# Mutating a nanobody against the ribosomal silencing factor RsfS

The nanobody covers a patch of RsfS, from Chloroflexota, where strands, short helical stretches and loops meet. Aromatic and aliphatic side chains lie there among polar and charged ones. All structures and outcomes here come from a structure prediction model, and real binding may differ.

Target sequence: MSKEVNQTELKDRDLEELARFAAEIVSDSFASDILLLNISNKSAFTDFMIILTVDSSRQMSAVAEDLEIEMKSKGINKFRKEGAANSGWVVVDFGDIVVHLFGKDEREYYALDDIWSGAQQLLRIQ

Starting nanobody (VHH): QVQLVESGGGLVQVGGSLRLSCVVSGSISDLYVIGWYRQAPGKRREMVADITSRDRTNYAGSVKGRFTISRDNAKKTSYLQMNNVKPEDTGVYYCRLIIYSVYWGQGTQVTVSS

Predicted structure:
């Protein structure tokens, strides 16, 4: 096996551990209905997706900030954030891990759970 | 890479109609969630309309009943039909695609004149 193949396999395990860490962060910040998906076989662009529900715009902002802070503590300093908390949908894009924060009504409306229903579910937290 | 290209903008008279198109290219097979946003000079970018993978639609109150969003997955294209346009509809119109992350087009100018 080449060096590059071994490094890719090690990176994949590190990324899954990081994605599980991100799911734990949002759970510890009291987000609900947290779903962690491995979409690496469905997407050429990112490997893991987290979908979660918050009850208010204040909670959405708080969860997103906690996620940013704690991911930074793991050396993940680059990210892109899209949306506003009062819109009920915020995306925090760390590249290989993308986190979708939804209000309850917005999660039902946009139905990303259904879009990615064929992806490997690694974790579900109520 | 996912790329979005808007077209169909231009000058339109008050009360007139215009149809915008957003063509998506790249390694995707479906439009998932696609929407239209606009930005007038000196204002924030605001949502105009979006359409989900299940063809559910949502509209800003200021355009409801006048604009219609649609999509054609075979052509990887979203359309925004703008009817009965008003001066406040002037701005740069952007399409936004959400699949695993968020993607934006470069925008197309719409100018409503009397």
């Amino acid at each position: 096996m080449s060096k590059e193949v071994n490094q890719t396999e090690l990176k994949d395990r590190d990324l899954e551990e990081l994605a599980r860490f991100a799911a734990e962060i949002v759970s510890d910040s009291f987000a609900s209905d947290i779903l962690l998906l491995n979409i690496s076989n469905k997407s050429a662009f990112t490997d893991f997706m987290i979908i979660l529900t918050v009850d208010s715009s204040r909670q959405m902002s708080a969860v997103a900030e906690d996620l940013e802070i704690e991911m930074k503590s793991k050396g993940i300093n680059k990210f892109r954030k899209e949306g506003a908390a009062n819109s009920g949908w915020v995306v925090v894009d760390f590249g290989d891990i993308v986190v979708h924060l939804f209000g309850k009504d917005e999660r039902e409306y946009y139905a990303l759970d259904d879009i990615w229903s064929g992806a490997q579910q690694l974790l579900r937290i109520q | 890479q996912v790329q979005l290209v808007e077209s169909g903008g231009g000058l339109v008279q008050v009360g007139g109609s215009l149809r915008l198109s957003c063509v998506v290219s790249g390694s995707i097979s479906d439009l998932y969630v696609i929407g239209w946003y606009r930005q007038a000079p000196g204002k924030r970018r605001e949502m105009v309309a979006d359409i989900t993978s299940r063809d559910r639609t949502n509209y800003a109150g200021s355009v409801k009943g006048r604009f219609t969003i649609s999509r054609d997955n075979a052509k990887k294209t979203s359309y925004l039909q703008m009817n009965n346009v008003k001066p406040e509809d002037t701005g740069v119109y952007y399409c936004r695609l959400i699949i695993y992350s968020v993607y934006w087009g470069q925008g197309t100018q719409v100018t409503v004149s009397s």

Numbering runs sequentially along each chain and follows no antibody scheme. Each variant is built on, and compared with, the best design so far, called the current lead.

## Y103L

Binder Tyr103, in CDR3, only grazes target Phe45. Binding-wise, the Y103L variant is predicted to be impaired. It cannot be placed confidently on the target, which so small a contact does not explain. The starting design remains the current lead.

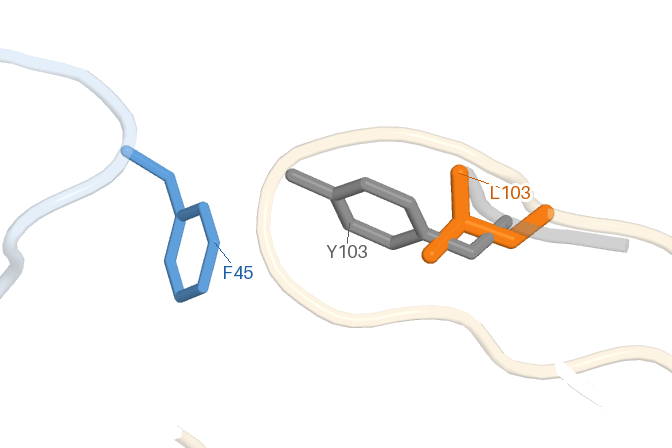
Y103L beside target Phe45, with the old side chain gray, the new one orange and the target's residues blue. The close-ups each come from a single predicted structure, whose polar contacts are dashed; the text follows the consensus of the predictions, so the two can differ.

## Y32I/Y100L

Binder Tyr32, in CDR1, rests on target Ile115. Binder Tyr100, in CDR3, lies against target Ile39, Ser43, Phe45, Thr46 and Trp116, and its backbone hydrogen bonds to target His100.

Y32I/Y100L weakens predicted binding and is dropped. No reliable complex emerges. Lost aromatic surface may be responsible, but the two effects cannot be separated.

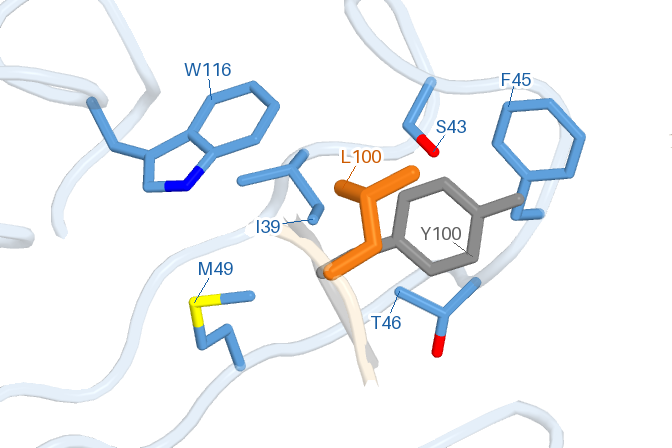
Y100L among target Ile39, Ser43, Phe45, Thr46, Met49 and Trp116.

## Y100D

Binder Tyr100 now changes alone, giving up the ring that meets the target loop around Phe45 for a short acid. The computed verdict is an improved binder, and Y100D enters the current lead.

Asp100 keeps the backbone bond to target His100, still touches Ser43 and Thr46, and adds a hydrogen bond to Ser43. A polar partner for that hydroxyl may suit the loop better than a bulky ring does.

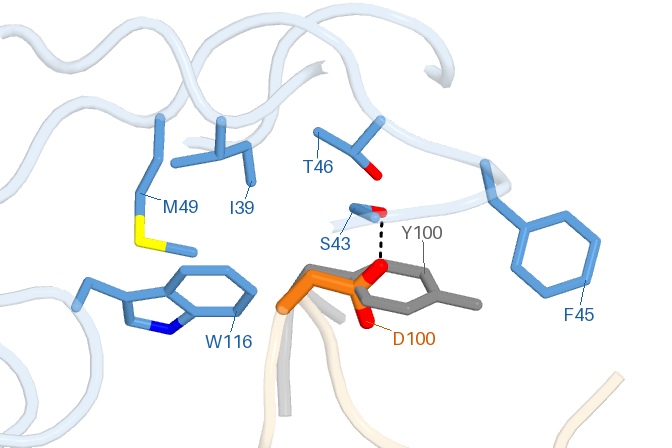
Y100D among target Ile39, Ser43, Phe45, Thr46, Met49 and Trp116.

## T57A/I99A

Binder Thr57, in CDR2, brushes target Tyr109, while the backbone of Ile99, in CDR3, hydrogen bonds to target Trp116. Modelled binding after T57A/I99A is much weaker, and the pair is discarded.

The variant has no dependable placement. Both old residues are beta-branched, which restricts the backbone, so alanine may loosen either loop.

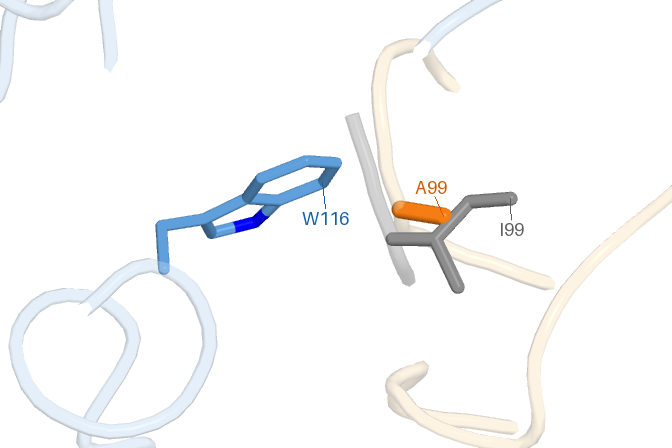
I99A beside target Trp116.

## N58R

Binder Asn58, in CDR2, leans on target Tyr109 and makes a backbone hydrogen bond to it. By prediction, N58R is probably a better binder, and it is carried forward.

Arg58 preserves those interactions and forms a salt bridge with target Glu106. The gain plausibly comes from a long, positive side chain reaching an acid on the target helix.

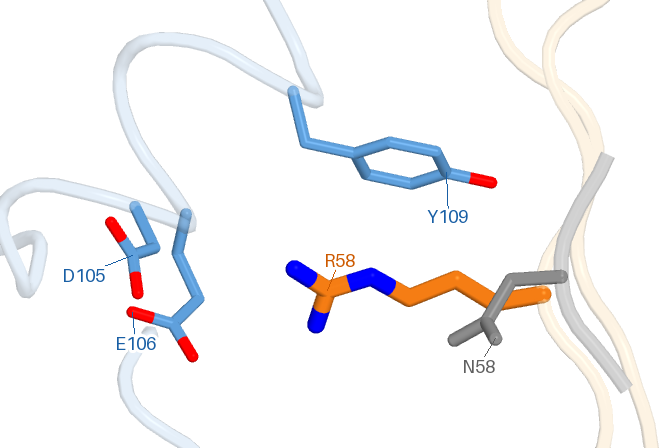
N58R with target Asp105, Glu106 and Tyr109.

## R56K/I99F

Binder Arg56, in CDR2, hydrogen bonds to the backbone of target Glu108 and lies against Tyr109, to which its own backbone also bonds. In the current lead, binder Ile99 only skims target Met49, His100 and Trp116. In binding terms, R56K/I99F is predicted to be improved, and both mutations are kept.

Lys56 retains just the backbone bond, and binder Val33 loses contact with target Trp89. Phe99, however, settles against target Ile115 and Trp116, with a backbone bond to the latter. Covering this hydrophobic patch is a plausible benefit, although neither mutation is tested alone.

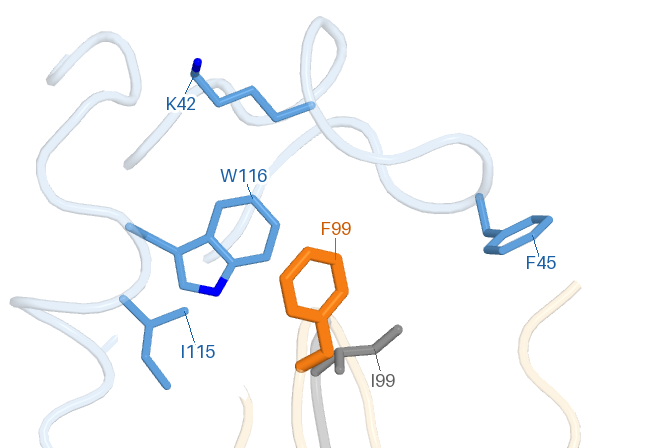
I99F with target Lys42, Phe45, Ile115 and Trp116.

## V33I/S101T

Binder Val33, in CDR1, touches target Tyr110, and Ser101, in CDR3, hydrogen bonds to target Arg80 and Asp93. V33I/S101T improves computed binding and becomes the current lead.

Ile33 reaches target Trp89 and Ile115 as well as Tyr110. Thr101 keeps the hydrogen bonds and meets target Val98, while binder Asp100 loses a contact with target Trp116. Each mutation adds one carbon, and either or both may fill spare room at the interface.

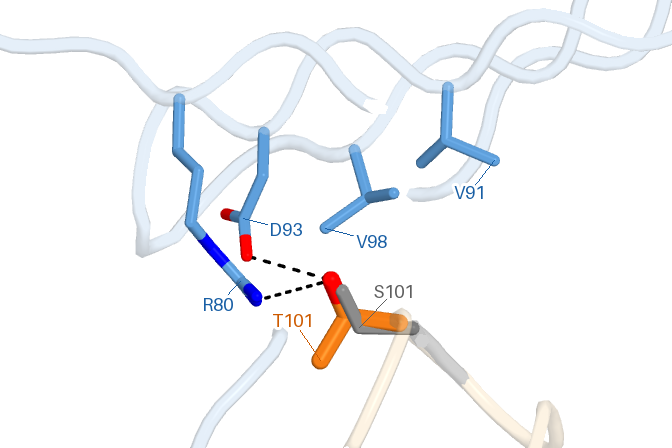
S101T with target Arg80, Val91, Asp93 and Val98.

## T101D

Binder Thr101 bridges the oppositely charged target Arg80 and Asp93 and touches Val98. The predicted verdict on T101D is a severely impaired binder, so threonine stays.

Asp101 gains a salt bridge with target Arg80 but sits close to the like charge of Asp93. Contacts also rearrange elsewhere, and binder Val102 loses its backbone bond to target Arg80. Repulsion probably outweighs the new attraction, whereas a hydroxyl can serve both neighbors by donating and accepting hydrogen bonds.

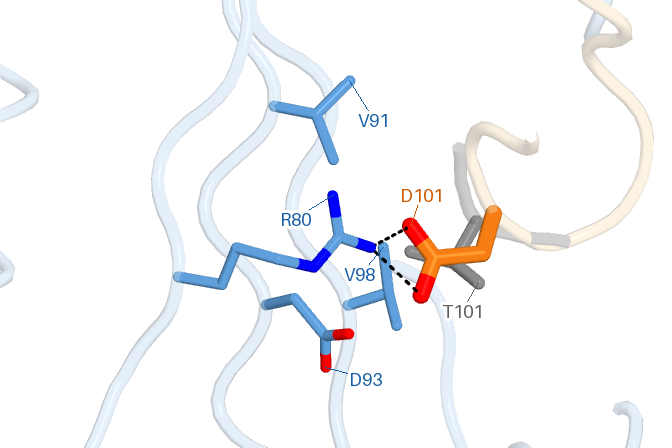
T101D with target Arg80, Val91, Asp93 and Val98.

## T57S

Binder Thr57, at the edge of target Tyr109, loses a methyl group. Expected binding after T57S is about the same, and the current lead is retained.

Ser57 makes the same glancing contact, and binder Arg58 picks up target Tyr110. The methyl group seems to contribute little.

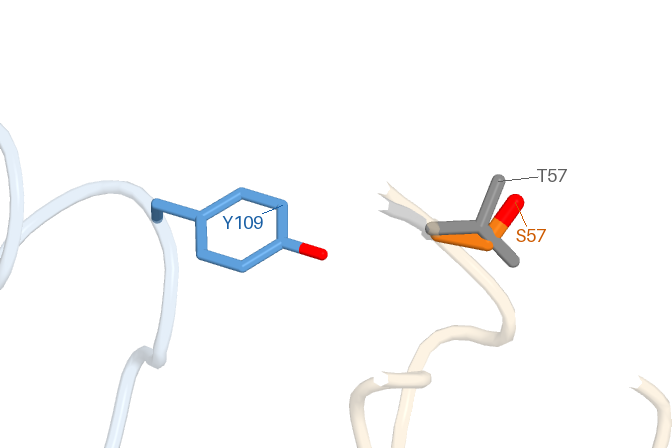
T57S beside target Tyr109.

## S53G/R54I

In CDR2, binder Ser53 touches target Ile115, and Arg54 lies against target Asp114 in a salt bridge. The prediction marks S53G/R54I as probably a far worse binder, and it is set aside.

Neither new residue holds a consistent contact. Isoleucine cannot replace the charge pairing, and glycine removes a side chain while adding flexibility, so both may contribute.

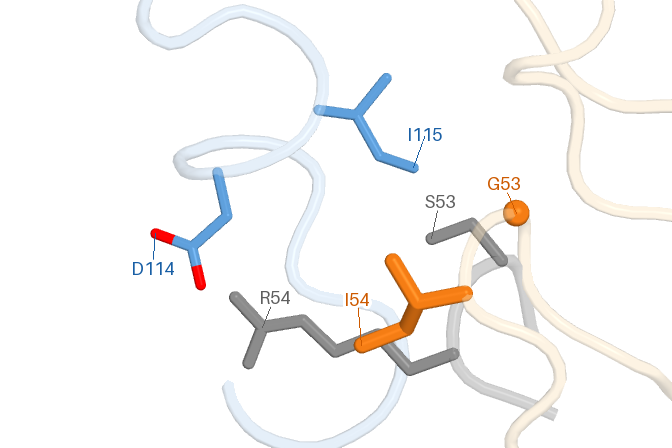
S53G/R54I with target Asp114 and Ile115.

## D50N/T52G

Binder Asp50, in CDR2, hydrogen bonds to target Tyr109 and Tyr110 and presses against the latter. Nearby binder Thr52 touches both tyrosines. For binding, D50N/T52G is predicted to be greatly impaired, and it is not kept.

Asn50 preserves the aspartate's contacts, but Gly52 hardly reaches the rings. Binder Ser53 gains hydrogen bonds to the target backbone at Tyr110 and Ala111, while binder Arg54 loses its close fit against target Asp114. The loop may be settling into the space threonine leaves, though the lost charge could also matter.

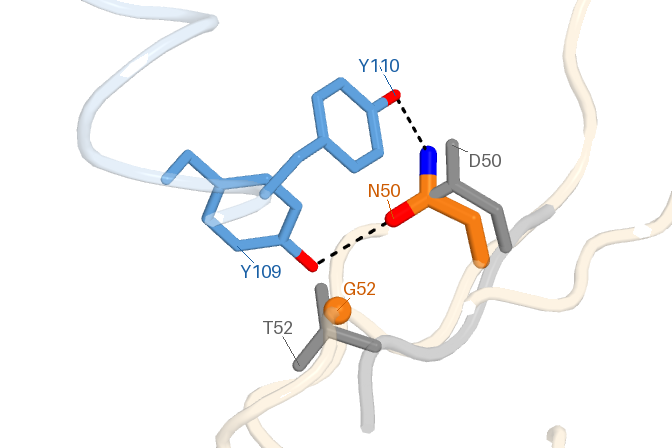
D50N/T52G with target Tyr109 and Tyr110.

## D50N/T57I

Binder Asp50, the partner of both target tyrosines, again becomes an amide, this time with isoleucine replacing the peripheral Thr57. D50N/T57I weakens modelled binding, and the current lead stands.

Asn50 now bonds only to target Tyr109, and Ile57 remains marginal. Binder Thr52 loses target Tyr110 and binder Ile33 loses target Trp89, although CDR3 gains contacts with both. Asparagine may hold the tyrosine pair less securely, but an effect of Ile57 cannot be excluded.

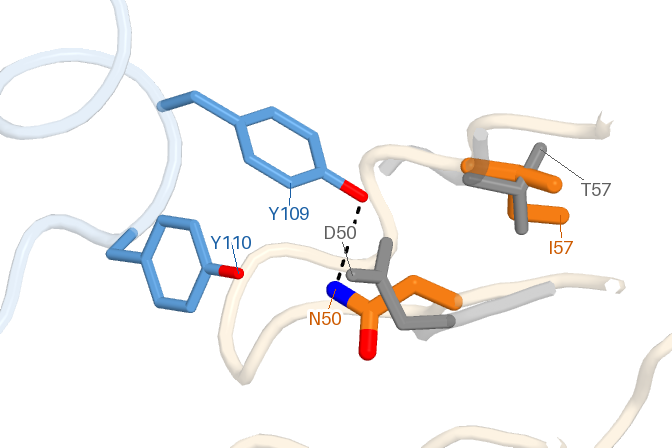
D50N/T57I with target Tyr109 and Tyr110.

## I98T

Binder Ile98, in CDR3, sits against target Trp89. For I98T, the computed verdict is an improved binder, and it becomes the current lead.

Thr98 still meets Trp89, and the binder's framework Trp104 gains close contact with target Glu82. A smaller branched residue may let the loop seat better, but the contacts do not clearly explain the gain.

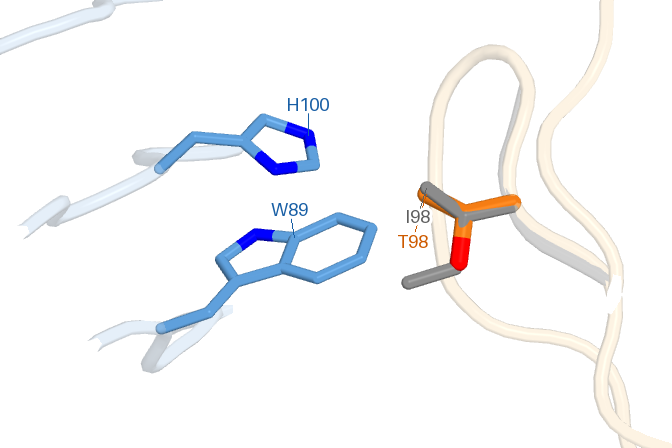
I98T with target Trp89 and His100.

## I33K

Binder Ile33 nestles among target Trp89, Tyr110 and Ile115. Predicted binding after I33K is far weaker, so isoleucine stays.

The model finds no trustworthy arrangement of the complex. Burying a charged amine among these largely nonpolar side chains would probably strip it of water with little compensation.

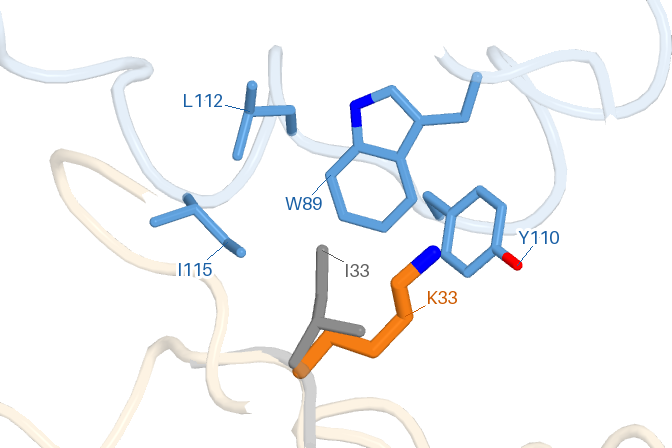
I33K laid onto the earlier design's pose, with target Trp89, Tyr110, Leu112 and Ile115.

## D100F

Binder Asp100 touches and hydrogen bonds to target Ser43, and its backbone bonds to target His100. D100F is probably a worse binder, according to the prediction, and is dropped.

Phe100 keeps the backbone bond and spreads over target Ser43, Phe45, Thr46 and Trp116. The hydrogen bond to Ser43 disappears, however, as does the contact of binder Leu31 with target Ile115. As with the original tyrosine, broader contact seems worth less here than the short acid's polar interaction.

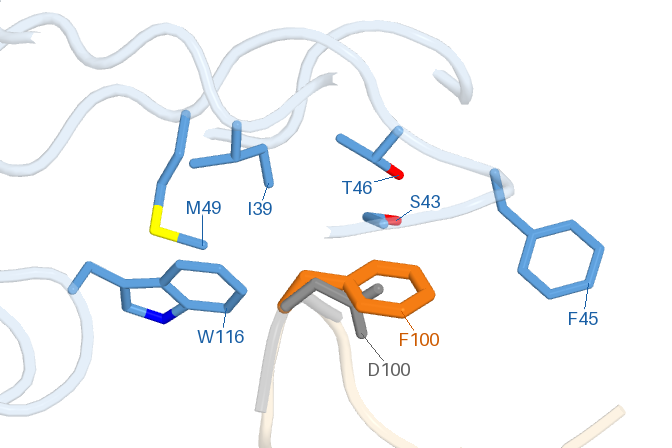
D100F among target Ile39, Ser43, Phe45, Thr46, Met49 and Trp116.

## D50G

This mutation removes the side chain of binder Asp50, which hydrogen bonds to target Tyr109 and Tyr110. The modelled verdict is a severely impaired binder, and aspartate is retained.

Gly50 makes only faint contact with Tyr109. Because position 50 changes alone, this is the clearest evidence that its side chain matters, probably by anchoring the tyrosine pair.

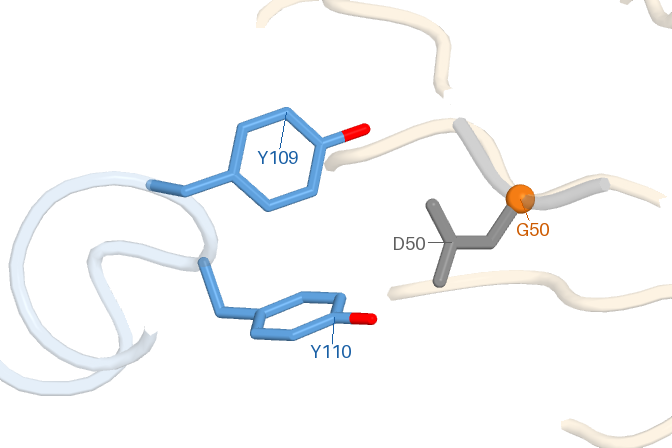
D50G with target Tyr109 and Tyr110.

## I33M/D50T

Binder Ile33 contacts target Trp89, Tyr110 and Ile115, while binder Asp50 bonds to target Tyr109 and Tyr110. Binding-wise, I33M/D50T is expected to be greatly impaired, and it is discarded.

The nanobody shifts on the target, and neither new residue finds a lasting partner. Binder Gln1, Asp100 and Trp104 also lose their close contacts with target Phe45, Ser43 and Glu82, respectively. Altering two neighbors of Tyr110 together may remove what orients the whole binder.

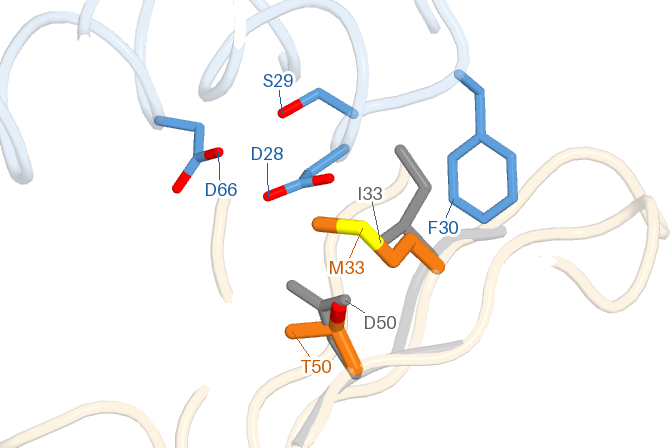
I33M/D50T with the earlier binder laid onto the variant's pose, showing target Asp28, Ser29, Phe30 and Asp66.

## F99I/D100H

Binder Phe99 rests on target Ile115 and Trp116, and binder Asp100 hydrogen bonds to target Ser43. F99I/D100H weakens predicted binding and is not adopted.

Ile99 keeps only the backbone bond to Trp116. The new histidine bonds to target Thr46 and touches Phe45, Thr46 and Trp116, while binder Gln1 and Trp104 lose close contacts. Losing the phenyl ring, the Ser43 bond or both could account for the decline.

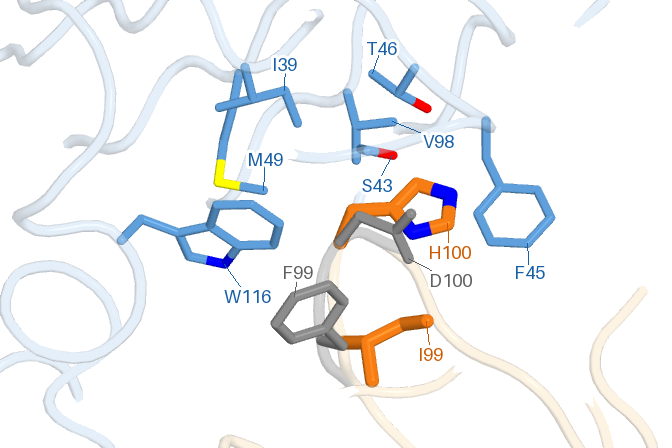
F99I/D100H with target Ile39, Ser43, Phe45, Thr46, Met49, Val98 and Trp116.

## The final design

The best design carries V33I/R56K/N58R/I98T/I99F/Y100D/S101T. It is predicted to be a far better binder than the starting nanobody, and its interface is modelled with confidence.

Final sequence: QVQLVESGGGLVQVGGSLRLSCVVSGSISDLYIIGWYRQAPGKRREMVADITSRDKTRYAGSVKGRFTISRDNAKKTSYLQMNNVKPEDTGVYYCRLTFDTVYWGQGTQVTVSS

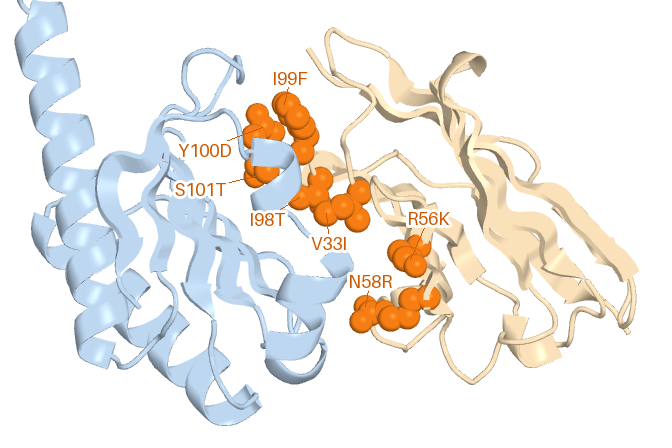
The whole final complex, with the target pale blue, the binder pale orange and the side chains that differ from the start as orange spheres.

## What this target wants from a binder

Around target Tyr109 and Tyr110, the predictions favor aspartate at binder position 50, with Thr52 alongside. They also favor arginines near the target's acids, at 54 beside Asp114 and at 58 near Glu106, although the latter salt bridge is absent from the final model. Binder position 57 accepts serine or threonine.

On the hydrophobic surface of target Trp89, Ile115 and Trp116, the favored design offers Ile33, Phe99 and the smaller Thr98. The first two each arrive with another mutation, so their individual benefits are inferred. At the polar sites, the predictions prefer aspartate to an aromatic ring at binder position 100, facing target Ser43, and a neutral hydroxyl at 101, between target Arg80 and Asp93.

The changes to avoid, by these predictions, are a positive charge at binder position 33, an acid at 101, leucine in place of Tyr103, and glycines that strip CDR2 of its contacting side chains.